The target was a DUF1653 domain-containing protein from Succinivibrio.

Target sequence: MTRPEPLNGEIFKHFKNNYYHIICVGHHSETEERMVVYERISKDDYLKDGSVIPVMEPCIRPLEMFMSEVDHQKYPDVEQKYRFERI

Starting minibinder sequence: DLLLEISAFFVDDDEGRGFLVVRLKTKSGRYVFIIPADEKRRSRGSKTITIDRKKLARVLKRAEKDEGKKNAAKLLLRALRELKKKGIKIRIR

Here is the predicted structure of the unmutated complex.
Amino acid sequence: MTRPEPLNGEIFKHFKNNYYHIICVGHHSETEERMVVYERISKDDYLKDGSVIPVMEPCIRPLEMFMSEVDHQKYPDVEQKYRFERI
Amino acid sequence: DLLLEISAFFVDDDEGRGFLVVRLKTKSGRYVFIIPADEKRRSRGSKTITIDRKKLARVLKRAEKDEGKKNAAKLLLRALRELKKKGIKIRIR
Repeated sequence: MTRPEPLNGEIFKHFKNNYYHIICVGHHSETEERMVVYERISKDDYLKDGSVIPVMEPCIRPLEMFMSEVDHQKYPDVEQKYRFERI
Repeated sequence: DLLLEISAFFVDDDEGRGFLVVRLKTKSGRYVFIIPADEKRRSRGSKTITIDRKKLARVLKRAEKDEGKKNAAKLLLRALRELKKKGIKIRIR
């Protein structure tokens, strides 16, 4: 059973409560591994009026890692199932 | 195929590996290339993106083999030339 992949422009919440904006999804051009490019945004501005305002430079990681579950042995108090959840 | 828009920016992963993200819009669709690269910032604000020659060759070879992306290698090379014309320093080492 597979979660829907991130789409350009979607907003995700990390389990540490930071908000992230999806820039694009693509392939590592050498290895073909799926990769997601995303950026942390201002939570306050997003909650105020939906503004997407980057607060850090963009990041990249393997799509599989982005879509992975929280390690609840390491973080037993976290209720969120996935490390990033669509909001 | 007509190249309509090009954008590119540099990103790092958690392990400090760098990538140049190249996004293209053409008449026929959109392309995203995520190419291993290094970035060096010059003292007065300009940035140089360095792409390994062997890695670029592999990227182009893979792009040529993909039937759904017949012109992808040609488009990528054209995009890199256009970025250099815009003043983005790209070196192939």

All structures and effects described here were computed, and none was confirmed by experiment.

The first design changed the binder's Val21 to Ile and Arg23 to Tyr, both on strand 2, and was predicted to be strongly deleterious. Val21 had only grazed the target's Cys24 and Val37, and Arg23 its Asn8, Ile23 and Cys24. The edited binder could not be placed reliably, and neither edit could be blamed alone.

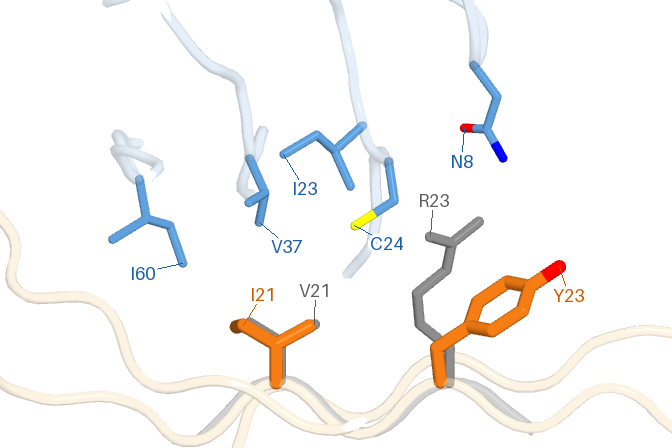
Val21 to Ile and Arg23 to Tyr, with old side chains gray, new ones orange, and target Asn8, Ile23, Cys24, Val37 and Ile60 blue. Here and below, any dashes link polar atoms that lie close in one sampled model; the discussion ignores those that don't recur across predictions.

With Lys69 to Pro in binder helix 2, the modelled interface deteriorated sharply. Neither residue kept a stable contact with the target, but packing elsewhere moved away from target His27, His28 and Pro58 toward Cys24, Met35 and Val37. Proline lacks a backbone amide hydrogen and may have distorted the helix.

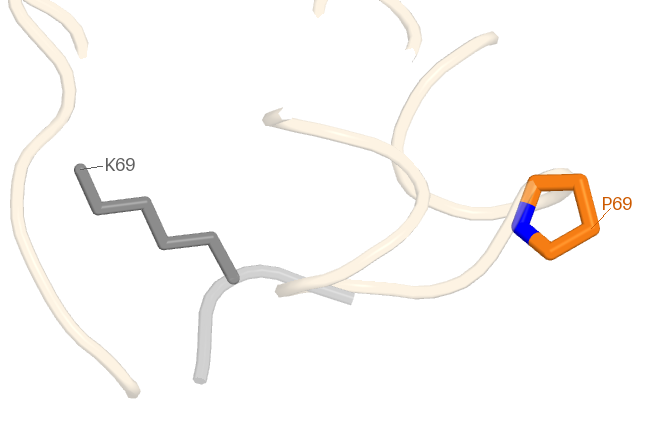
Lys69 to Pro, with the old binder superimposed on the new pose.

Ile34 to Val, on binder strand 3, was computed to be highly unfavorable. The isoleucine had rested against target Gly26, His27, Met35 and Ile60, while its backbone hydrogen-bonded to target Ser29. Valine is just a methylene smaller, yet no dependable binding arrangement emerged.

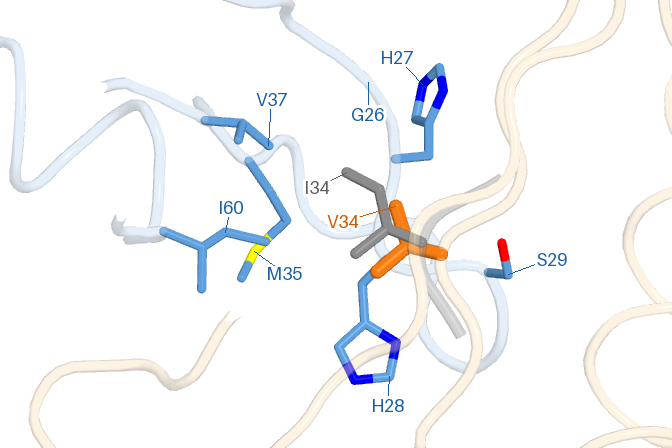
Ile34 to Val, overlaid on the earlier pose beside target Gly26, His27, Met35 and Ile60.

The predicted effect of Ile34 to Thr was also strongly negative. Again the binder's placement was uncertain. Threonine keeps the branched shape but adds a hydroxyl, which may have suited the nonpolar surface of target Met35 and Ile60 poorly.

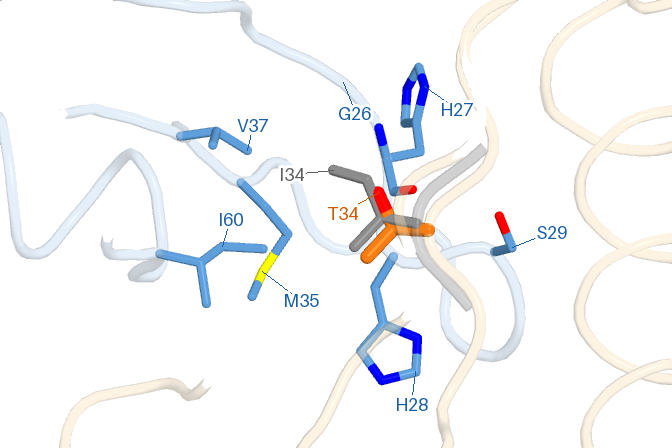
Ile34 to Thr, overlaid on the earlier pose beside target Ser29, Met35 and Ile60.

On binder strand 1, Asp12 to Lys was predicted to be beneficial, and this design became the parent sequence for further edits. Aspartate had formed a backbone hydrogen bond with target Ile60, whereas lysine only brushed target Cys59 and Ile60. These contacts did not explain the gain, although aspartate is generally a poor strand former.

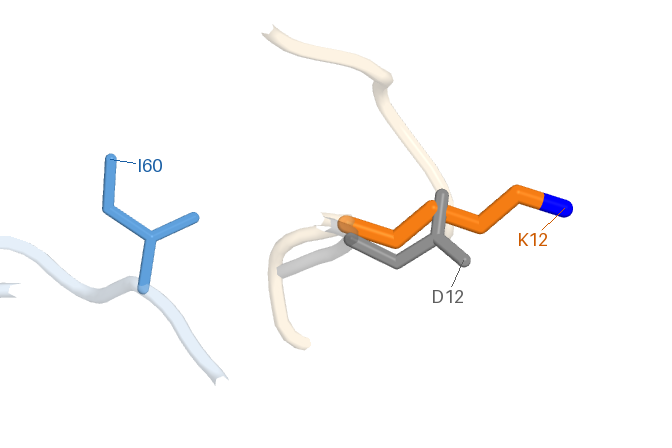
Asp12 to Lys, with target Ile60.

The modelled interface improved with Lys55 to Arg in binder helix 1, and the edit was carried forward. Lysine had lain against target Glu30; arginine kept that contact and added a salt bridge. Its broad guanidinium group probably reached the carboxylate more easily.

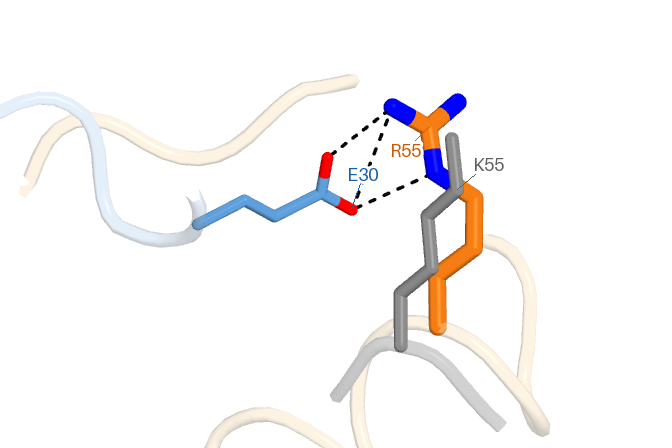
Lys55 to Arg, with target Glu30.

Phe19 to Ile, on binder strand 2, was computed to be very unfavorable. The ring had sat against target His28 and Ile60. With isoleucine the binder shifted, leaving that residue in faint contact with target Ile23 and Cys24 and separating binder Asp13 from target Ile60. A large, flat side chain seemed to help hold the binder in position.

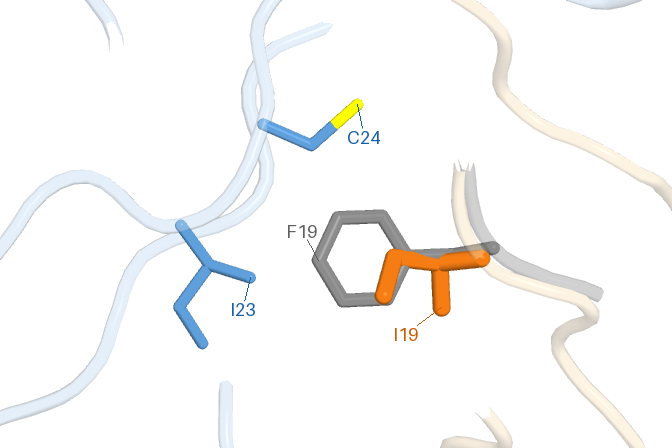
Phe19 to Ile, with target Ile23 and Cys24 and the old binder superimposed on the new pose.

Changing binder Ile34 to Tyr had a large negative predicted effect. No trustworthy complex replaced the one in which isoleucine met target Gly26, His27, Met35 and Ile60. The ring may have been too bulky for a place where the two backbones ran so close.

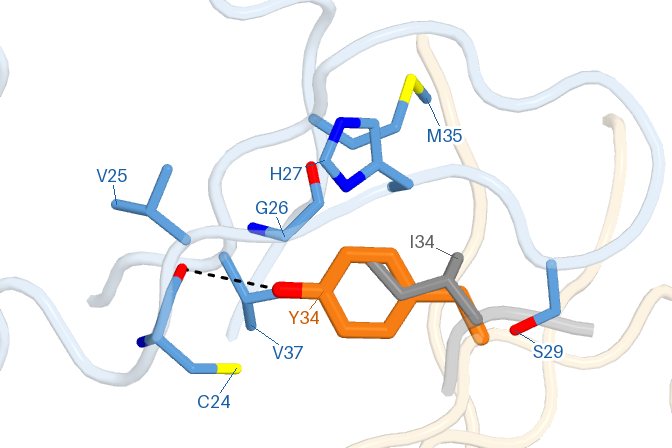
Ile34 to Tyr, with target Gly26, His27, Ser29, Met35 and Val37.

Asp13 to Asn, on binder strand 1, was predicted to be deleterious. Both side chains leaned on target Ile60, so the contacts offered no explanation. Since their shapes are similar, the lost negative charge may have mattered.

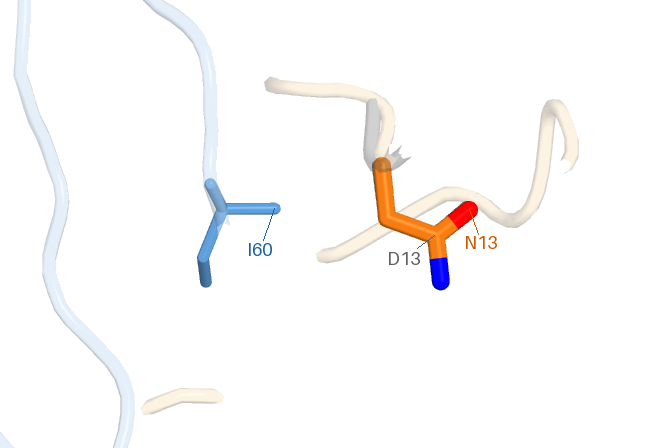
Asp13 to Asn, with target Ile60.

With Arg55 to Tyr in binder helix 1, the modelled interface deteriorated. Tyrosine touched target Ser29 and Glu30 and hydrogen-bonded to the serine, but gave up the salt bridge. Binder Arg58 gained packing against target Glu30, while binder Pro36 lost it and binder Phe19 left target His28. The new contacts apparently could not replace a well-placed charge pair.

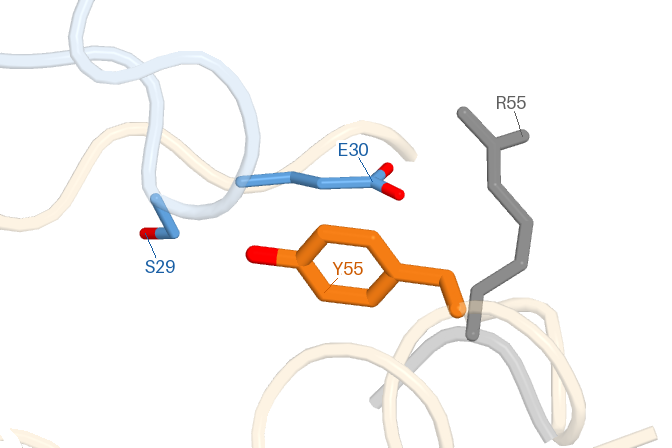
Arg55 to Tyr, with target Ser29 and Glu30.

One turn along that helix, Val59 to Thr was predicted to be neutral and was not kept. Valine had contacted target Ser29 and Glu30, while the similarly sized threonine contacted only Ser29. This site appeared to tolerate a small polar group.

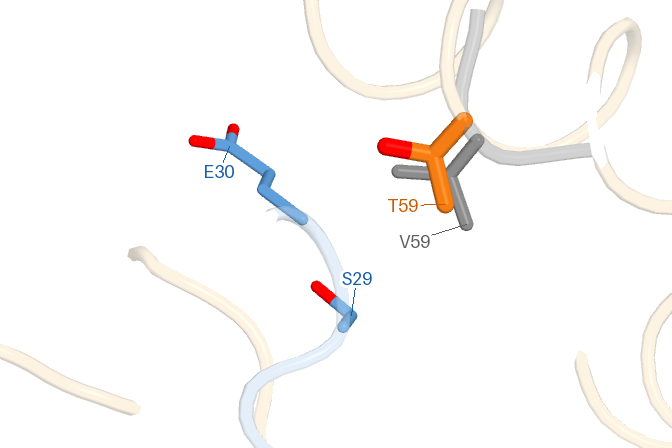
Val59 to Thr, with target Ser29 and Glu30.

Lys12 to Ile, on binder strand 1, made little computed difference, so lysine stayed. In the parent sequence as now modelled, Lys12 formed a backbone hydrogen bond with target Ile60, which isoleucine merely skimmed. The earlier gain here therefore probably owed more to removing aspartate than to adding a positive side chain.

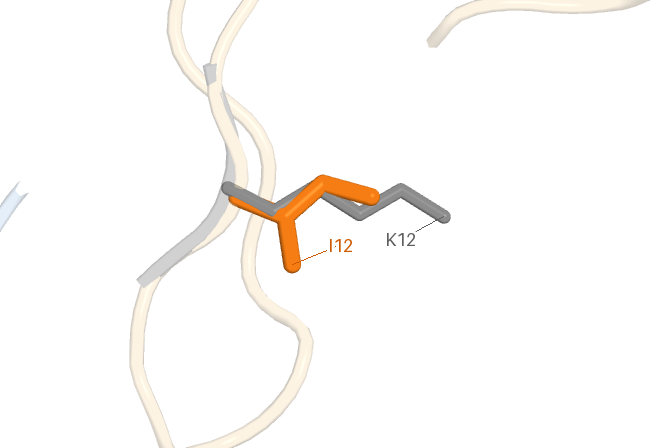
Lys12 to Ile, with no target residue near enough to show.

The next design paired Phe19 to His on binder strand 2 with Pro36 to Met on strand 3, and was computed to be strongly unfavorable. Histidine stayed against target Ile60 but lost His28; methionine stayed against target His28 but lost Glu30. The more polar ring, the loss of proline's rigidity, or both could have been responsible.

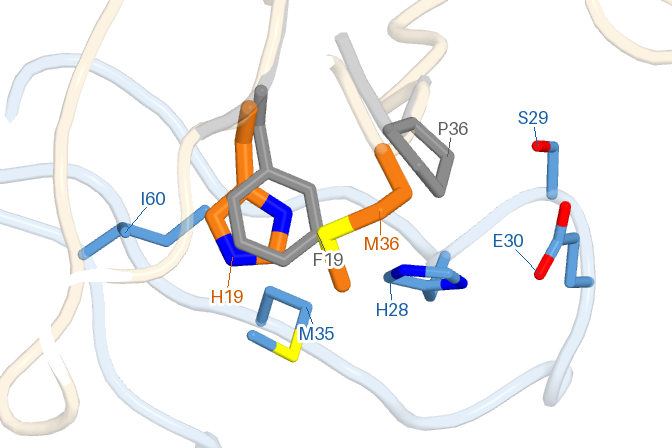
Phe19 to His and Pro36 to Met, with target His28, Glu30 and Ile60.

Ile35 to Val, on binder strand 3, had essentially no predicted effect and was not adopted. Either residue made only glancing contact with target Ser29. Nearby, binder Val32 gained packing with target Val25, and binder Ile34 a backbone hydrogen bond with target His27, without evident benefit.

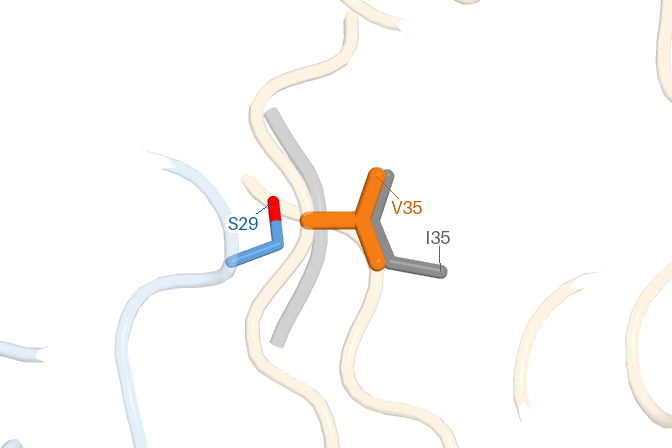
Ile35 to Val, with target Ser29.

Together, the binder edits Ile34 to Gln and Val59 to His were predicted to be severely deleterious. Glutamine added hydrogen bonding to the backbone of target His27 but lost contact with Met35. Histidine bonded to the backbone of target Ser29, and binder Pro36 parted from target Glu30. Burying polar groups may have cost more than the new bonds returned, though neither edit was tested alone.

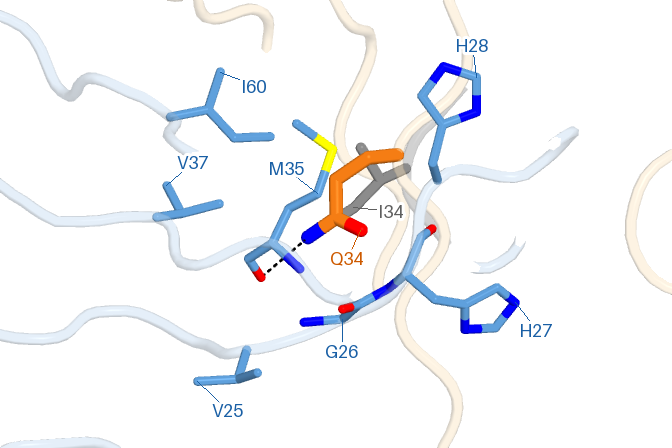
Ile34 to Gln, with target Gly26, His27, Met35 and Ile60.

Lys69 to Ile, in binder helix 2, was computed to be neutral, and the parent sequence stood. In that parent, Lys69 formed a salt bridge with target Glu32. Isoleucine made no lasting contact, but binder Arg62 took over the bridge, perhaps compensating. This tolerance suggested that proline's earlier penalty came from its effect on the backbone.

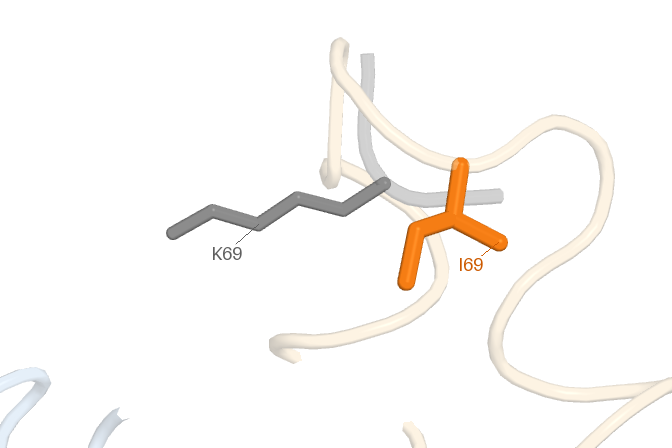
Lys69 to Ile, with the old binder superimposed on the new pose.

With Val21 to Ala on binder strand 2 and Ile34 to Ala on strand 3, the modelled interface improved, and both edits entered the parent sequence. Ala21 hardly reached target Val37, which valine had pressed against. Ala34 gave up isoleucine's packing but kept its backbone bonding to target Ser29, and both it and binder Val32 now hydrogen-bonded to the backbone of target His27. Val32 also met target Val25.

The smaller side chains plausibly let the binder and target strands pair more closely. Yet valine and threonine at position 34 had fared badly, perhaps because they sacrificed packing while remaining branched next to the backbone. Neither alanine was tried alone, so the credit belonged to the pair.

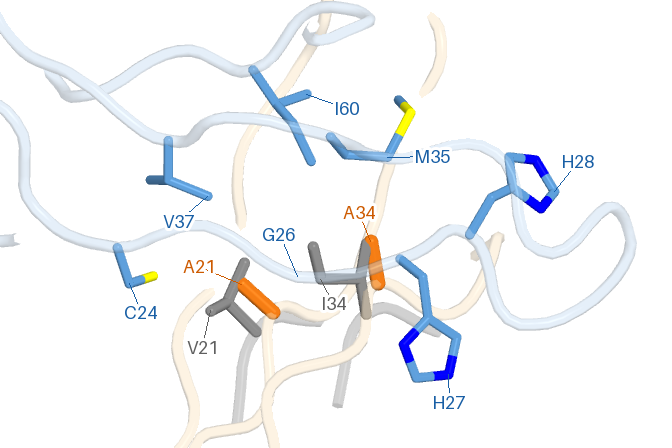
Val21 to Ala and Ile34 to Ala, with target Gly26, His27, Met35, Val37 and Ile60.

For Asp66 to Arg, in a binder loop, the predicted effect was negative. Neither residue engaged the target consistently. Binder Arg41, Arg58 and Arg62 gained salt bridges to target Glu57, Glu30 and Glu32, respectively, while binder Lys69 lost its bridge to Glu32 and binder Val59 its contact with Glu30. These exchanges did not clearly account for the decline.

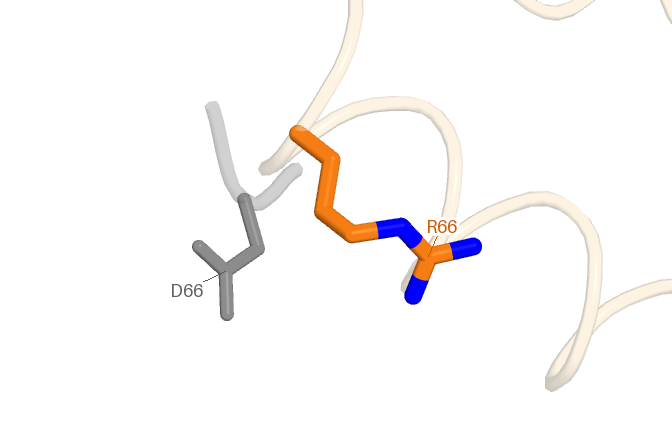
Asp66 to Arg, with the old binder superimposed on the new pose.

The best design overall carried Asp12 to Lys, Val21 to Ala, Ile34 to Ala and Lys55 to Arg. It was computed to be far more favorable than the start, and its interface was predicted with confidence.

Final sequence: DLLLEISAFFVKDDEGRGFLAVRLKTKSGRYVFAIPADEKRRSRGSKTITIDRKRLARVLKRAEKDEGKKNAAKLLLRALRELKKKGIKIRIR

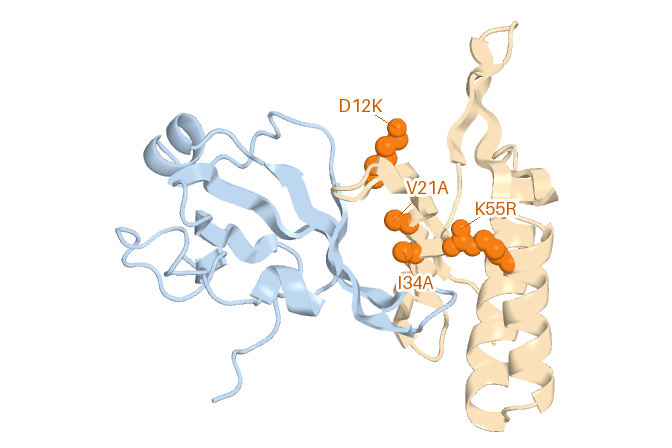
The final complex, with the target pale blue, the binder pale orange, and side chains that differ from the start as orange spheres.

The predictions favored a binder whose strand 3 paired with the target's backbone at His27 and Ser29, through binder positions 32 and 34. Alanine at 34 served best, in combination with alanine at 21. Around that pairing, the preferred design kept phenylalanine at 19 against target His28 and Ile60, aspartate at 13, and lysine at 12, where isoleucine did about as well. Arginine was the favored side chain at 55, forming a salt bridge with target Glu30. Nonpolar contacts from binder Phe9, Val11, Val32 and Pro36, and a salt bridge from binder Asp14 to target Arg61, also featured, though none was tested in isolation.

Binder positions 35, 59 and 69 tolerated some change. The predictions disfavored proline at 69, tyrosine at 55, asparagine at 13, isoleucine at 19, and valine, threonine or tyrosine at 34. Added hydrogen bonds or salt bridges did not by themselves ensure a predicted gain; the favored combination was close backbone pairing, an aromatic anchor beside it, and a well-placed arginine.